Designing a minibinder against flavin reductase

The target was a flavin reductase from Actinomycetes, with this sequence: MFRRVVGRFATGVAIVTTVDDGVDHAMTVNAFTSVSLDPLLVMFCAERTARFHDTVLASGTWAVSVLPDGLRAASEHLATRGRPIAGQLDGYRVHRGPVTGAPVLSEALAAVECRTHAVHPAGDHSIVVGEVLSLDVPNPDAEPLIFHDGRYRRIAR

The starting binder had this sequence: GDDDYDREGFFADPDFREFYEKARELKRRYLEEARENGLSFLDVFEEYFKEREKIIEEYLRRRARR

Here is the predicted structure of the unmutated complex.
Amino acid sequence: MFRRVVGRFATGVAIVTTVDDGVDHAMTVNAFTSVSLDPLLVMFCAERTARFHDTVLASGTWAVSVLPDGLRAASEHLATRGRPIAGQLDGYRVHRGPVTGAPVLSEALAAVECRTHAVHPAGDHSIVVGEVLSLDVPNPDAEPLIFHDGRYRRIAR
Amino acid sequence: GDDDYDREGFFADPDFREFYEKARELKRRYLEEARENGLSFLDVFEEYFKEREKIIEEYLRRRARR
Repeated sequence: MFRRVVGRFATGVAIVTTVDDGVDHAMTVNAFTSVSLDPLLVMFCAERTARFHDTVLASGTWAVSVLPDGLRAASEHLATRGRPIAGQLDGYRVHRGPVTGAPVLSEALAAVECRTHAVHPAGDHSIVVGEVLSLDVPNPDAEPLIFHDGRYRRIAR
Repeated sequence: GDDDYDREGFFADPDFREFYEKARELKRRYLEEARENGLSFLDVFEEYFKEREKIIEEYLRRRARR
């Protein structure tokens, strides 16, 4: 019932990425939003038992790649628990974020780099708030991947 | 591996390397302290975060002067 109700709120889909001890880490999120214009803040939610949670808290810097509709497979892969640690981003075009070095999906329709501003424990998740360090719209004509009613969708043309 | 990041592109940047080495050592100390005291990373996170902020502020300040 809860997931059904909150799933009625359509969202984009994003990949949160970080580099820690020379290893790239990534996780799919749809709980991503802007928070503040002064300072520029965004947030995402990370499940406390996911490997990504302690990793991103430890690294303290990260990037968000907003997914185009053609990257549904990336979303599904990077949402899968138990996926191998090494090579998570193999097969996707990535470049280094210019400030943090966090990997950015080159096909993203929008990307931000952040440093962690605050972390708030919230039940079985943490709310990770980031201060924006860089902004980019690398693919301005790309259409977003949508998540709604527990399903991936795209904007009708 | 890890050494490949030190040789090319972004990770060859001296300011990033200094930030990376300081951040890595800080993380090692706090994880070891937590482990020795039977604590989770979240139990030591507030202190860790305060110290990490100092390291990242210095890195960002250096980048802004470039």

All structures and effects on binding described here are a model's predictions, not measurements.

1. The first round made the replacements F11I/L42E/F45S/Y48F, and the variant was predicted to bind much more weakly. It could not be placed reliably on the target. In the starting binder, loop residue F11 lay against target R96, while L42 and F45 in the second helix covered target H53, L57 and V119. Binder Y48 hydrogen-bonded to the backbone of target A58. Putting a charge and a small polar group on a hydrophobic face may have been costly, but the four effects could not be separated.

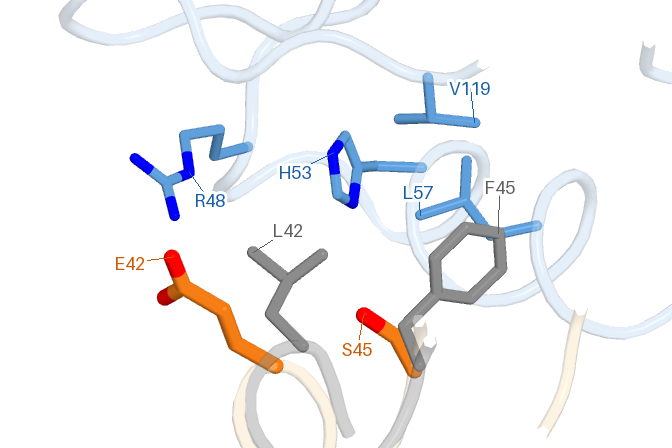
L42E/F45S near target H53, L57 and V119, overlaid on the earlier pose, with old side chains gray, new ones orange and target residues blue. Only one of the repeated predictions is pictured each time, with dashes for its possible hydrogen bonds; the text counts only contacts that most of the models share.

2. Y20L/F45Y/R52G/R63N was also expected to be a far weaker binder. Binder Y45 still met target L57 and V119, and N63 made backbone hydrogen bonds to target P98 and V99. However, L20 gave up the tyrosine's hydrogen bond to target G22, G52 lost touch with target G60, and the pose shifted. Glycine may also have destabilized the second helix.

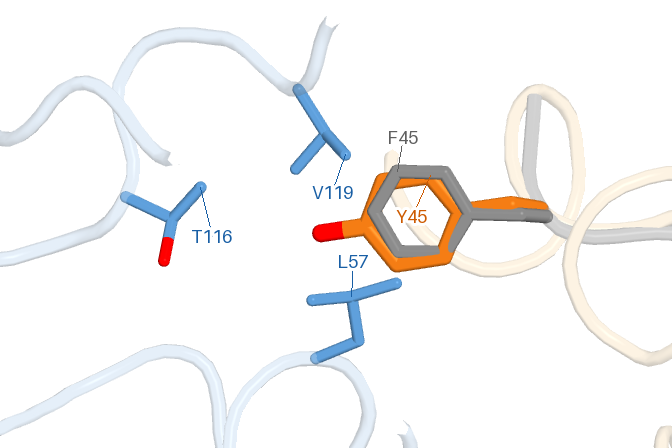
F45Y with target L57, T116 and V119.

3. For K27N/R52Q/E57W/R63L, the predicted effect was strongly negative, and no dependable pose emerged. Binder K27, in the first helix, had formed salt bridges with target D20 and D21, while E57, in the second, had paired with target R115. Binder R52 and R63 had reached target G60 and the P98 backbone. All four became neutral, which probably removed charge pairing on both helices at once.

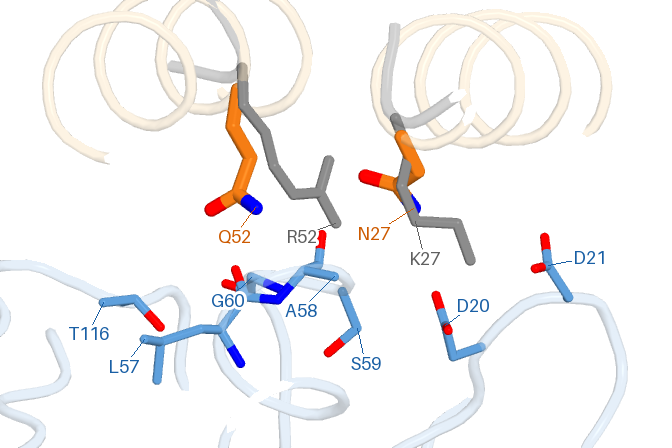
R52Q and K27N, overlaid on the earlier pose, with target D20, D21, A58 and G60.

4. With F49H/E57D, the binder was predicted to bind more tightly. H49 kept the phenylalanine's contact with target T116 and added a hydrogen bond to the backbone of target H117, while the shorter D57 preserved the salt bridge to target R115. A ring that can both pack and hydrogen-bond plausibly suited this strand, although neither replacement was tested alone. This variant became the parent sequence.

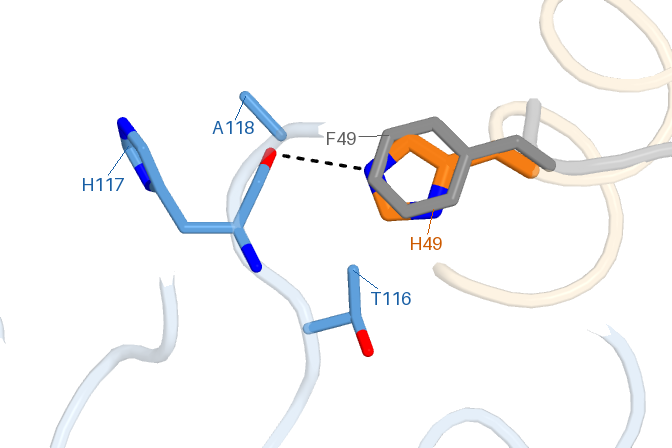
F49H beside target T116, H117 and A118.

5. D6N/F16R/F41R/Y59F was expected to be a much weaker binder than the new parent sequence, and it had no reliable pose. Binder D6 and F16 had only grazed the target, but F41 had rested on target L57 and A58, a nonpolar patch that seems a poor home for arginine. Y59F also removed the hydroxyl from a residue that had hydrogen-bonded to the backbone of target V99.

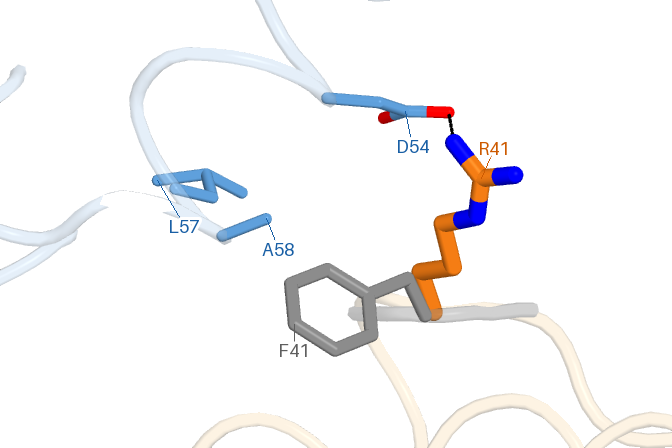
F41R next to target D54, L57 and A58.

6. The predicted effect of F10N/I56V was negative. Binder F10 had spread over target R96 and the loop from P98 to G101, and N10 exchanged that packing for a hydrogen bond to the G97 backbone. Binder V56 still touched target R115. Binder F16 now reached target T100 and G101, but F11 and Y20 lost their packing on target R96 and D21. The new contacts apparently did not make up for the old ones.

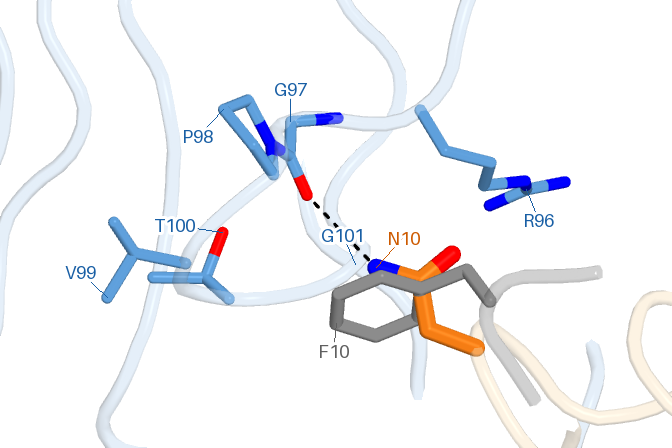
F10N against the target stretch from R96 to G101.

7. E8I/F45Y was predicted to bind more weakly. Binder position 8, in the loop, made no lasting target contact with either side chain, and Y45 lay on target L57 and V119 just as phenylalanine had. The contacts therefore did not explain the result. An added hydroxyl may have been unwelcome on this hydrophobic patch, though an indirect effect of E8I remained possible.

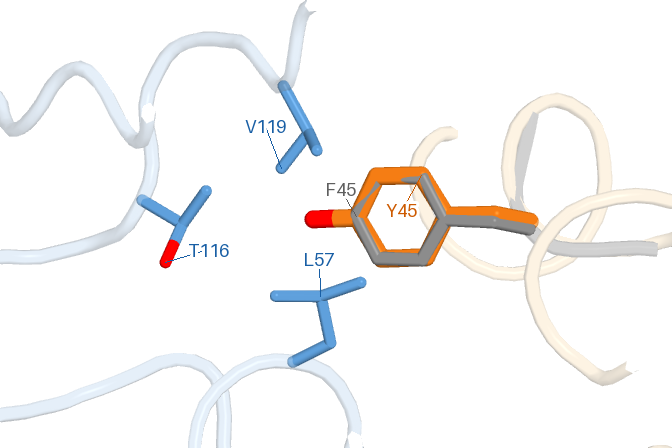
F45Y near target L57, T116 and V119.

8. This round combined R7D/F45L/E46W/I56E, and the predicted effect was negative. Binder D7 and W46 made no lasting target contact, and the smaller L45 stayed on target L57 and V119. E56 gained a salt bridge to target R115, but binder E53 lost the one it had in the parent sequence, so the new acid seemed merely to displace a neighbor. Binder Y20 and H49 also lost some packing.

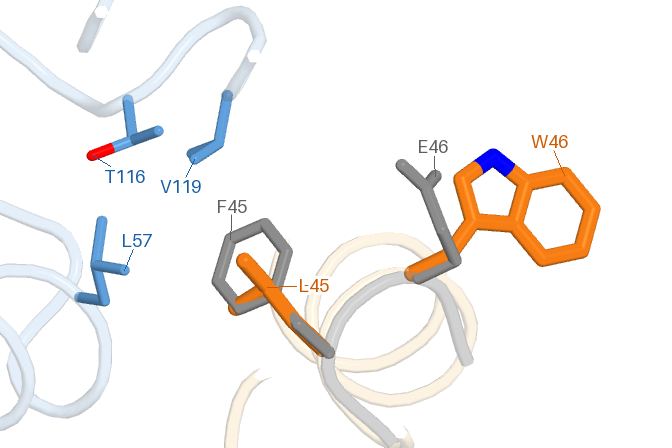
F45L and E46W with target L57, T116 and V119.

9. F41I/F45H/R52M/E53M was expected to be a weaker binder. I41 touched target D54 and L57 but no longer A58, and H45 put a more polar ring on target L57 and V119. The methionines only brushed the surface, where binder R52 had hydrogen-bonded to the target G60 backbone and E53 had paired with target R115. Extra packing by binder H49 and I56 apparently did not compensate.

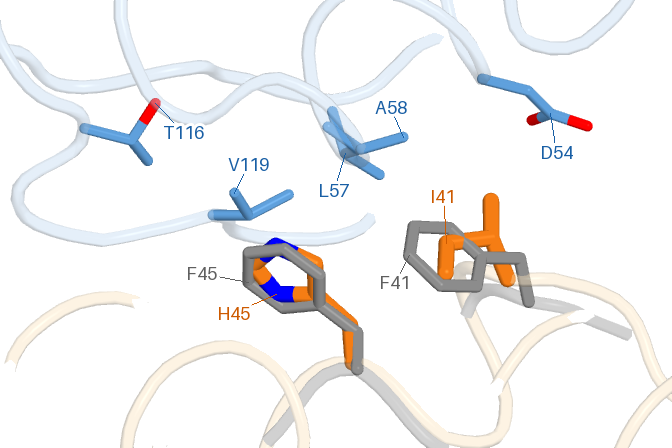
F41I and F45H facing target D54, L57, A58 and V119.

10. Two earlier replacements were paired as F10N/F45Y, and the variant was predicted to bind more weakly. As in round 6, binder N10 traded broad packing for a hydrogen bond to the target G97 backbone, while F16 gained contacts and F11 and Y20 lost some. Binder Y45 remained on target L57 and V119. The repeated pattern suggested that the rearrangement came from F10N.

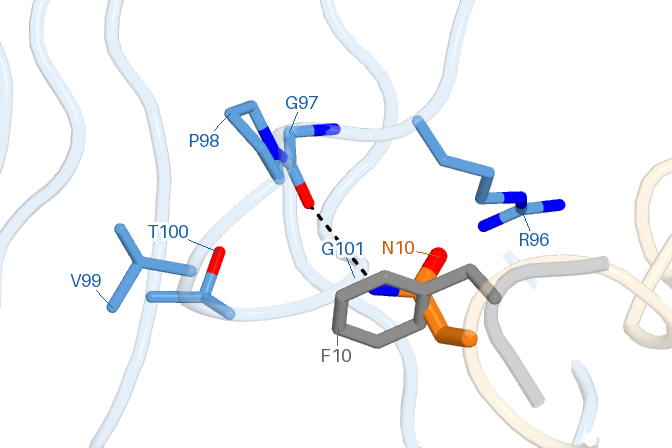
F10N beside target R96, G97 and P98.

11. F11L/K27H/L42A/D57M had a strongly negative predicted effect, leaving no trustworthy pose. In the parent sequence, F11 packed against target V19 and R96, and L42 against target R48, H53 and L57. Both side chains became smaller. As in round 3, the binder also lost the charges at positions 27 and 57 that had paired with target D20, D21 and R115.

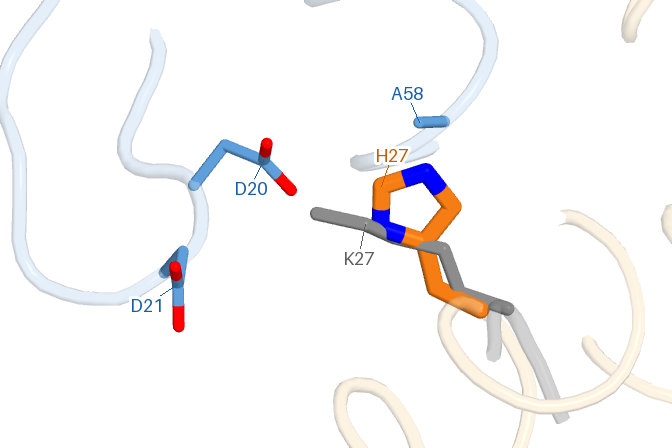
K27H with target D20, D21 and A58.

12. The variant F10L/Y20L/K27D/D57H was predicted to bind far more weakly. It adopted a different pose, with binder L10 grazing target T61, L20 on target E131, D27 on target L40, and H57 out of steady contact. In the old pose, D27 would have faced target D20 and D21, so repulsion between like charges may have contributed to the move.

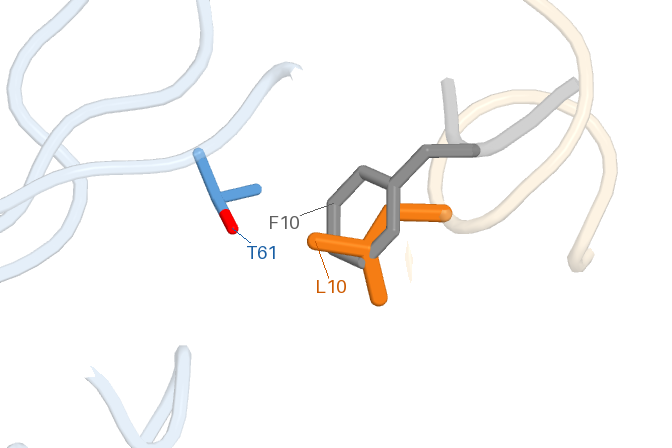
F10L near target T61, with the earlier binder laid onto the new pose.

13. I56E/L60M was expected to be a weaker binder. As in round 8, binder E56 formed a salt bridge with target R115 while binder E53 lost its own, again suggesting that the acids competed for the arginine. Binder M60 touched target V99 instead of R115 and L133, where the branched leucine had packed.

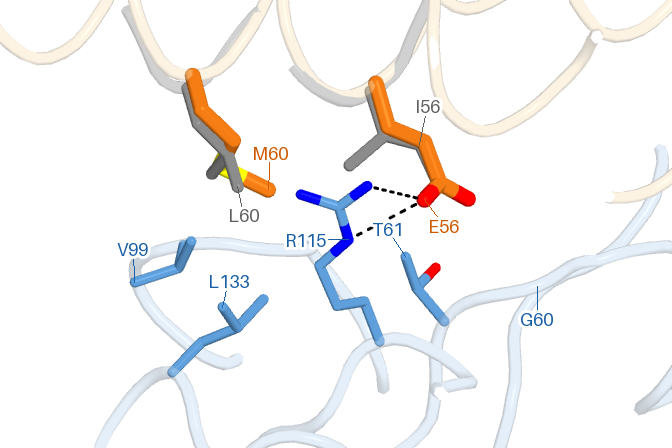
L60M and I56E around target V99, R115 and L133.

14. F10N/L31R/Y48F/I56V was predicted to bind more tightly. In the first helix, L31 had made no lasting target contact, whereas R31 joined binder K27 in forming salt bridges with target D20 and D21. Binder F48 stayed on target A58 without the tyrosine's hydrogen bond, N10 bonded to the backbone of target G97 and P98, and V56 remained on target R115. Because F10N/I56V had weakened the same parent sequence in round 6, the turnaround came from adding L31R/Y48F. The new charge pairing was the likelier cause, though it was not isolated. All four replacements were carried forward in the new parent sequence.

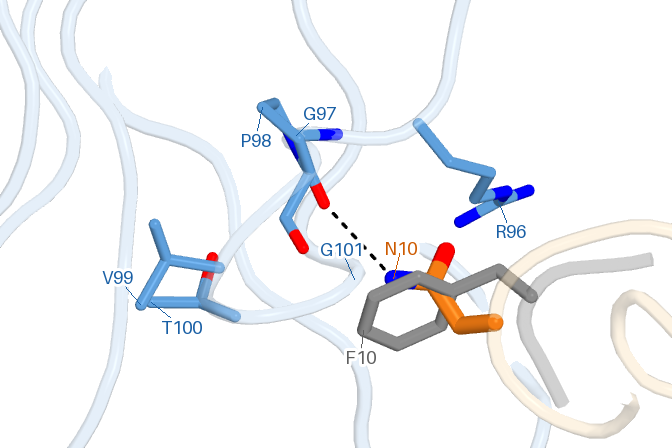
F10N with target R96, G97, P98 and V99.

15. For K27A/F45V, the predicted effect was strongly negative, and the binder could not be positioned reliably. Alanine removed the salt bridges from binder K27 to target D20 and D21, along with its packing on target A58. Valine offered much less surface to target L57 and V119 and is less suited to a helix. Keeping binder R31 was not enough to offset the pair.

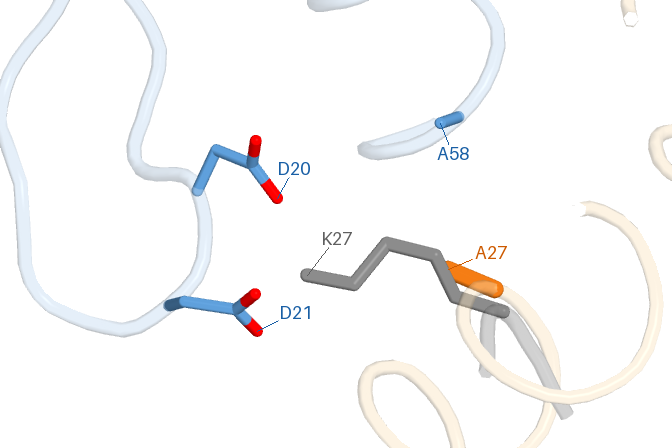
K27A, overlaid on the earlier pose, near target D20, D21 and A58.

16. Y20I/F45L was expected to be a much weaker binder, again without a dependable pose. Binder Y20 only grazed target D21 and G22 in the parent sequence, and L45 had still reached target L57 and V119 in round 8, so the contacts hardly explained a loss this large. The two aromatic rings may also have supported the binder's own fold.

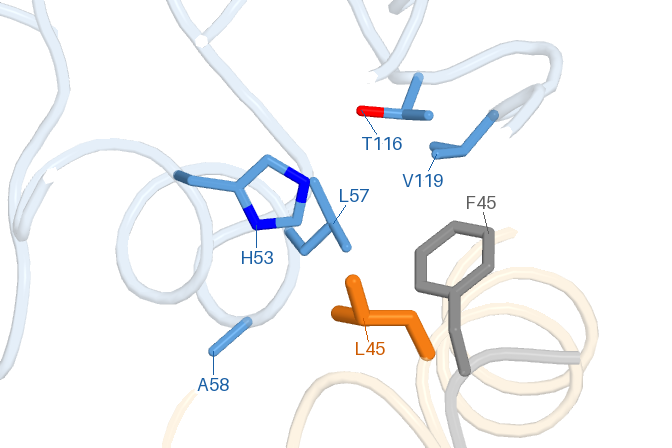
F45L, overlaid on the earlier pose, with target L57, A58 and V119.

17. With E53S/Y59H, the binder was predicted to bind much more weakly. S53 exchanged the salt bridge to target R115 for a hydrogen bond involving the backbone. H59 still bonded to the backbone of target V99 but lost the tyrosine's packing there. The pose shifted, and binder R31 parted from target D20 and D21, suggesting that changes on one helix could disturb contacts on the other.

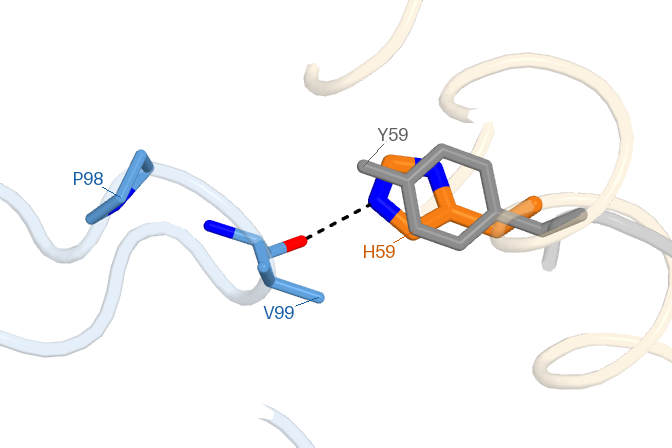
Y59H next to target P98 and V99.

18. The predicted effect of G1T/F45L/E53K/L60F was strongly negative, and no reliable pose was found. Binder G1 had made no lasting target contact, but the other replacements fell at the interface. E53K put a positive charge opposite target R115, L60F added bulk beside that arginine, and F45L removed the ring from target L57 and V119. Repulsion was a plausible contributor, though not separable from the rest.

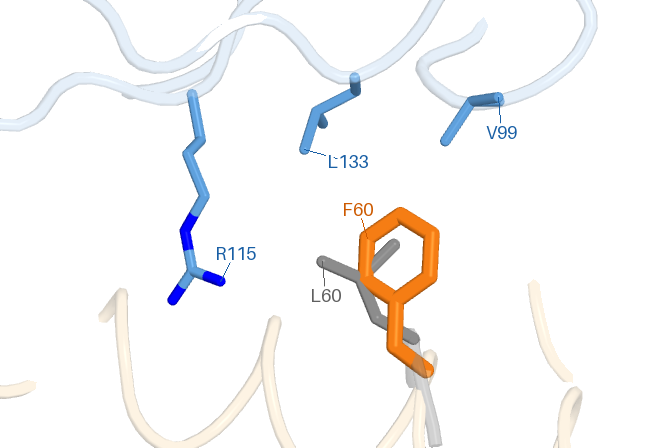
L60F, overlaid on the earlier pose, with target V99, R115 and L133.

The best design came from round 14 and carried F10N/L31R/Y48F/F49H/I56V/E57D. It had a confidently modelled interface and was predicted to bind much more tightly than the starting binder. Its sequence was: GDDDYDREGNFADPDFREFYEKARELKRRYREEARENGLSFLDVFEEFHKEREKIVDEYLRRRARR

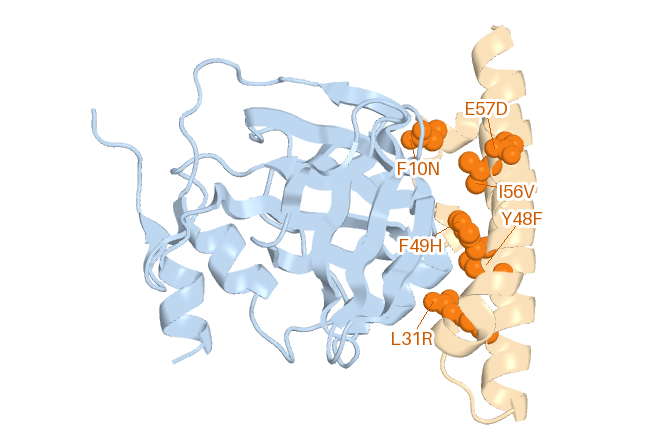
The final complex, with the target pale blue, the binder pale orange and side chains that differ from the start shown as orange spheres.

For this target, the predictions favored a hydrophobic face supported by complementary charges. Binder F41, L42, F45 and F48 covered the patch around target L57, A58 and V119. Every variant that replaced F45 was predicted to be weaker, although each carried other changes. Positive side chains at binder positions 27 and 31 suited target D20 and D21, while acids at 53 and 57 suited target R115, with nonpolar residues at 56 and 60 packing alongside.

Exposed target backbone favored polar partners: binder H49 for H117, R52 for S59, and Y59 and R63 for V99 and P98. Binder N10 bonded to the same loop, but was part of a predicted gain only when L31R/Y48F accompanied it.

The predictions argued against shrinking or charging the hydrophobic face, removing or reversing the charges at binder positions 27, 53 and 57, and crowding target R115 with another acid at 56. They also favored keeping binder Y20, despite its slight contact with the target.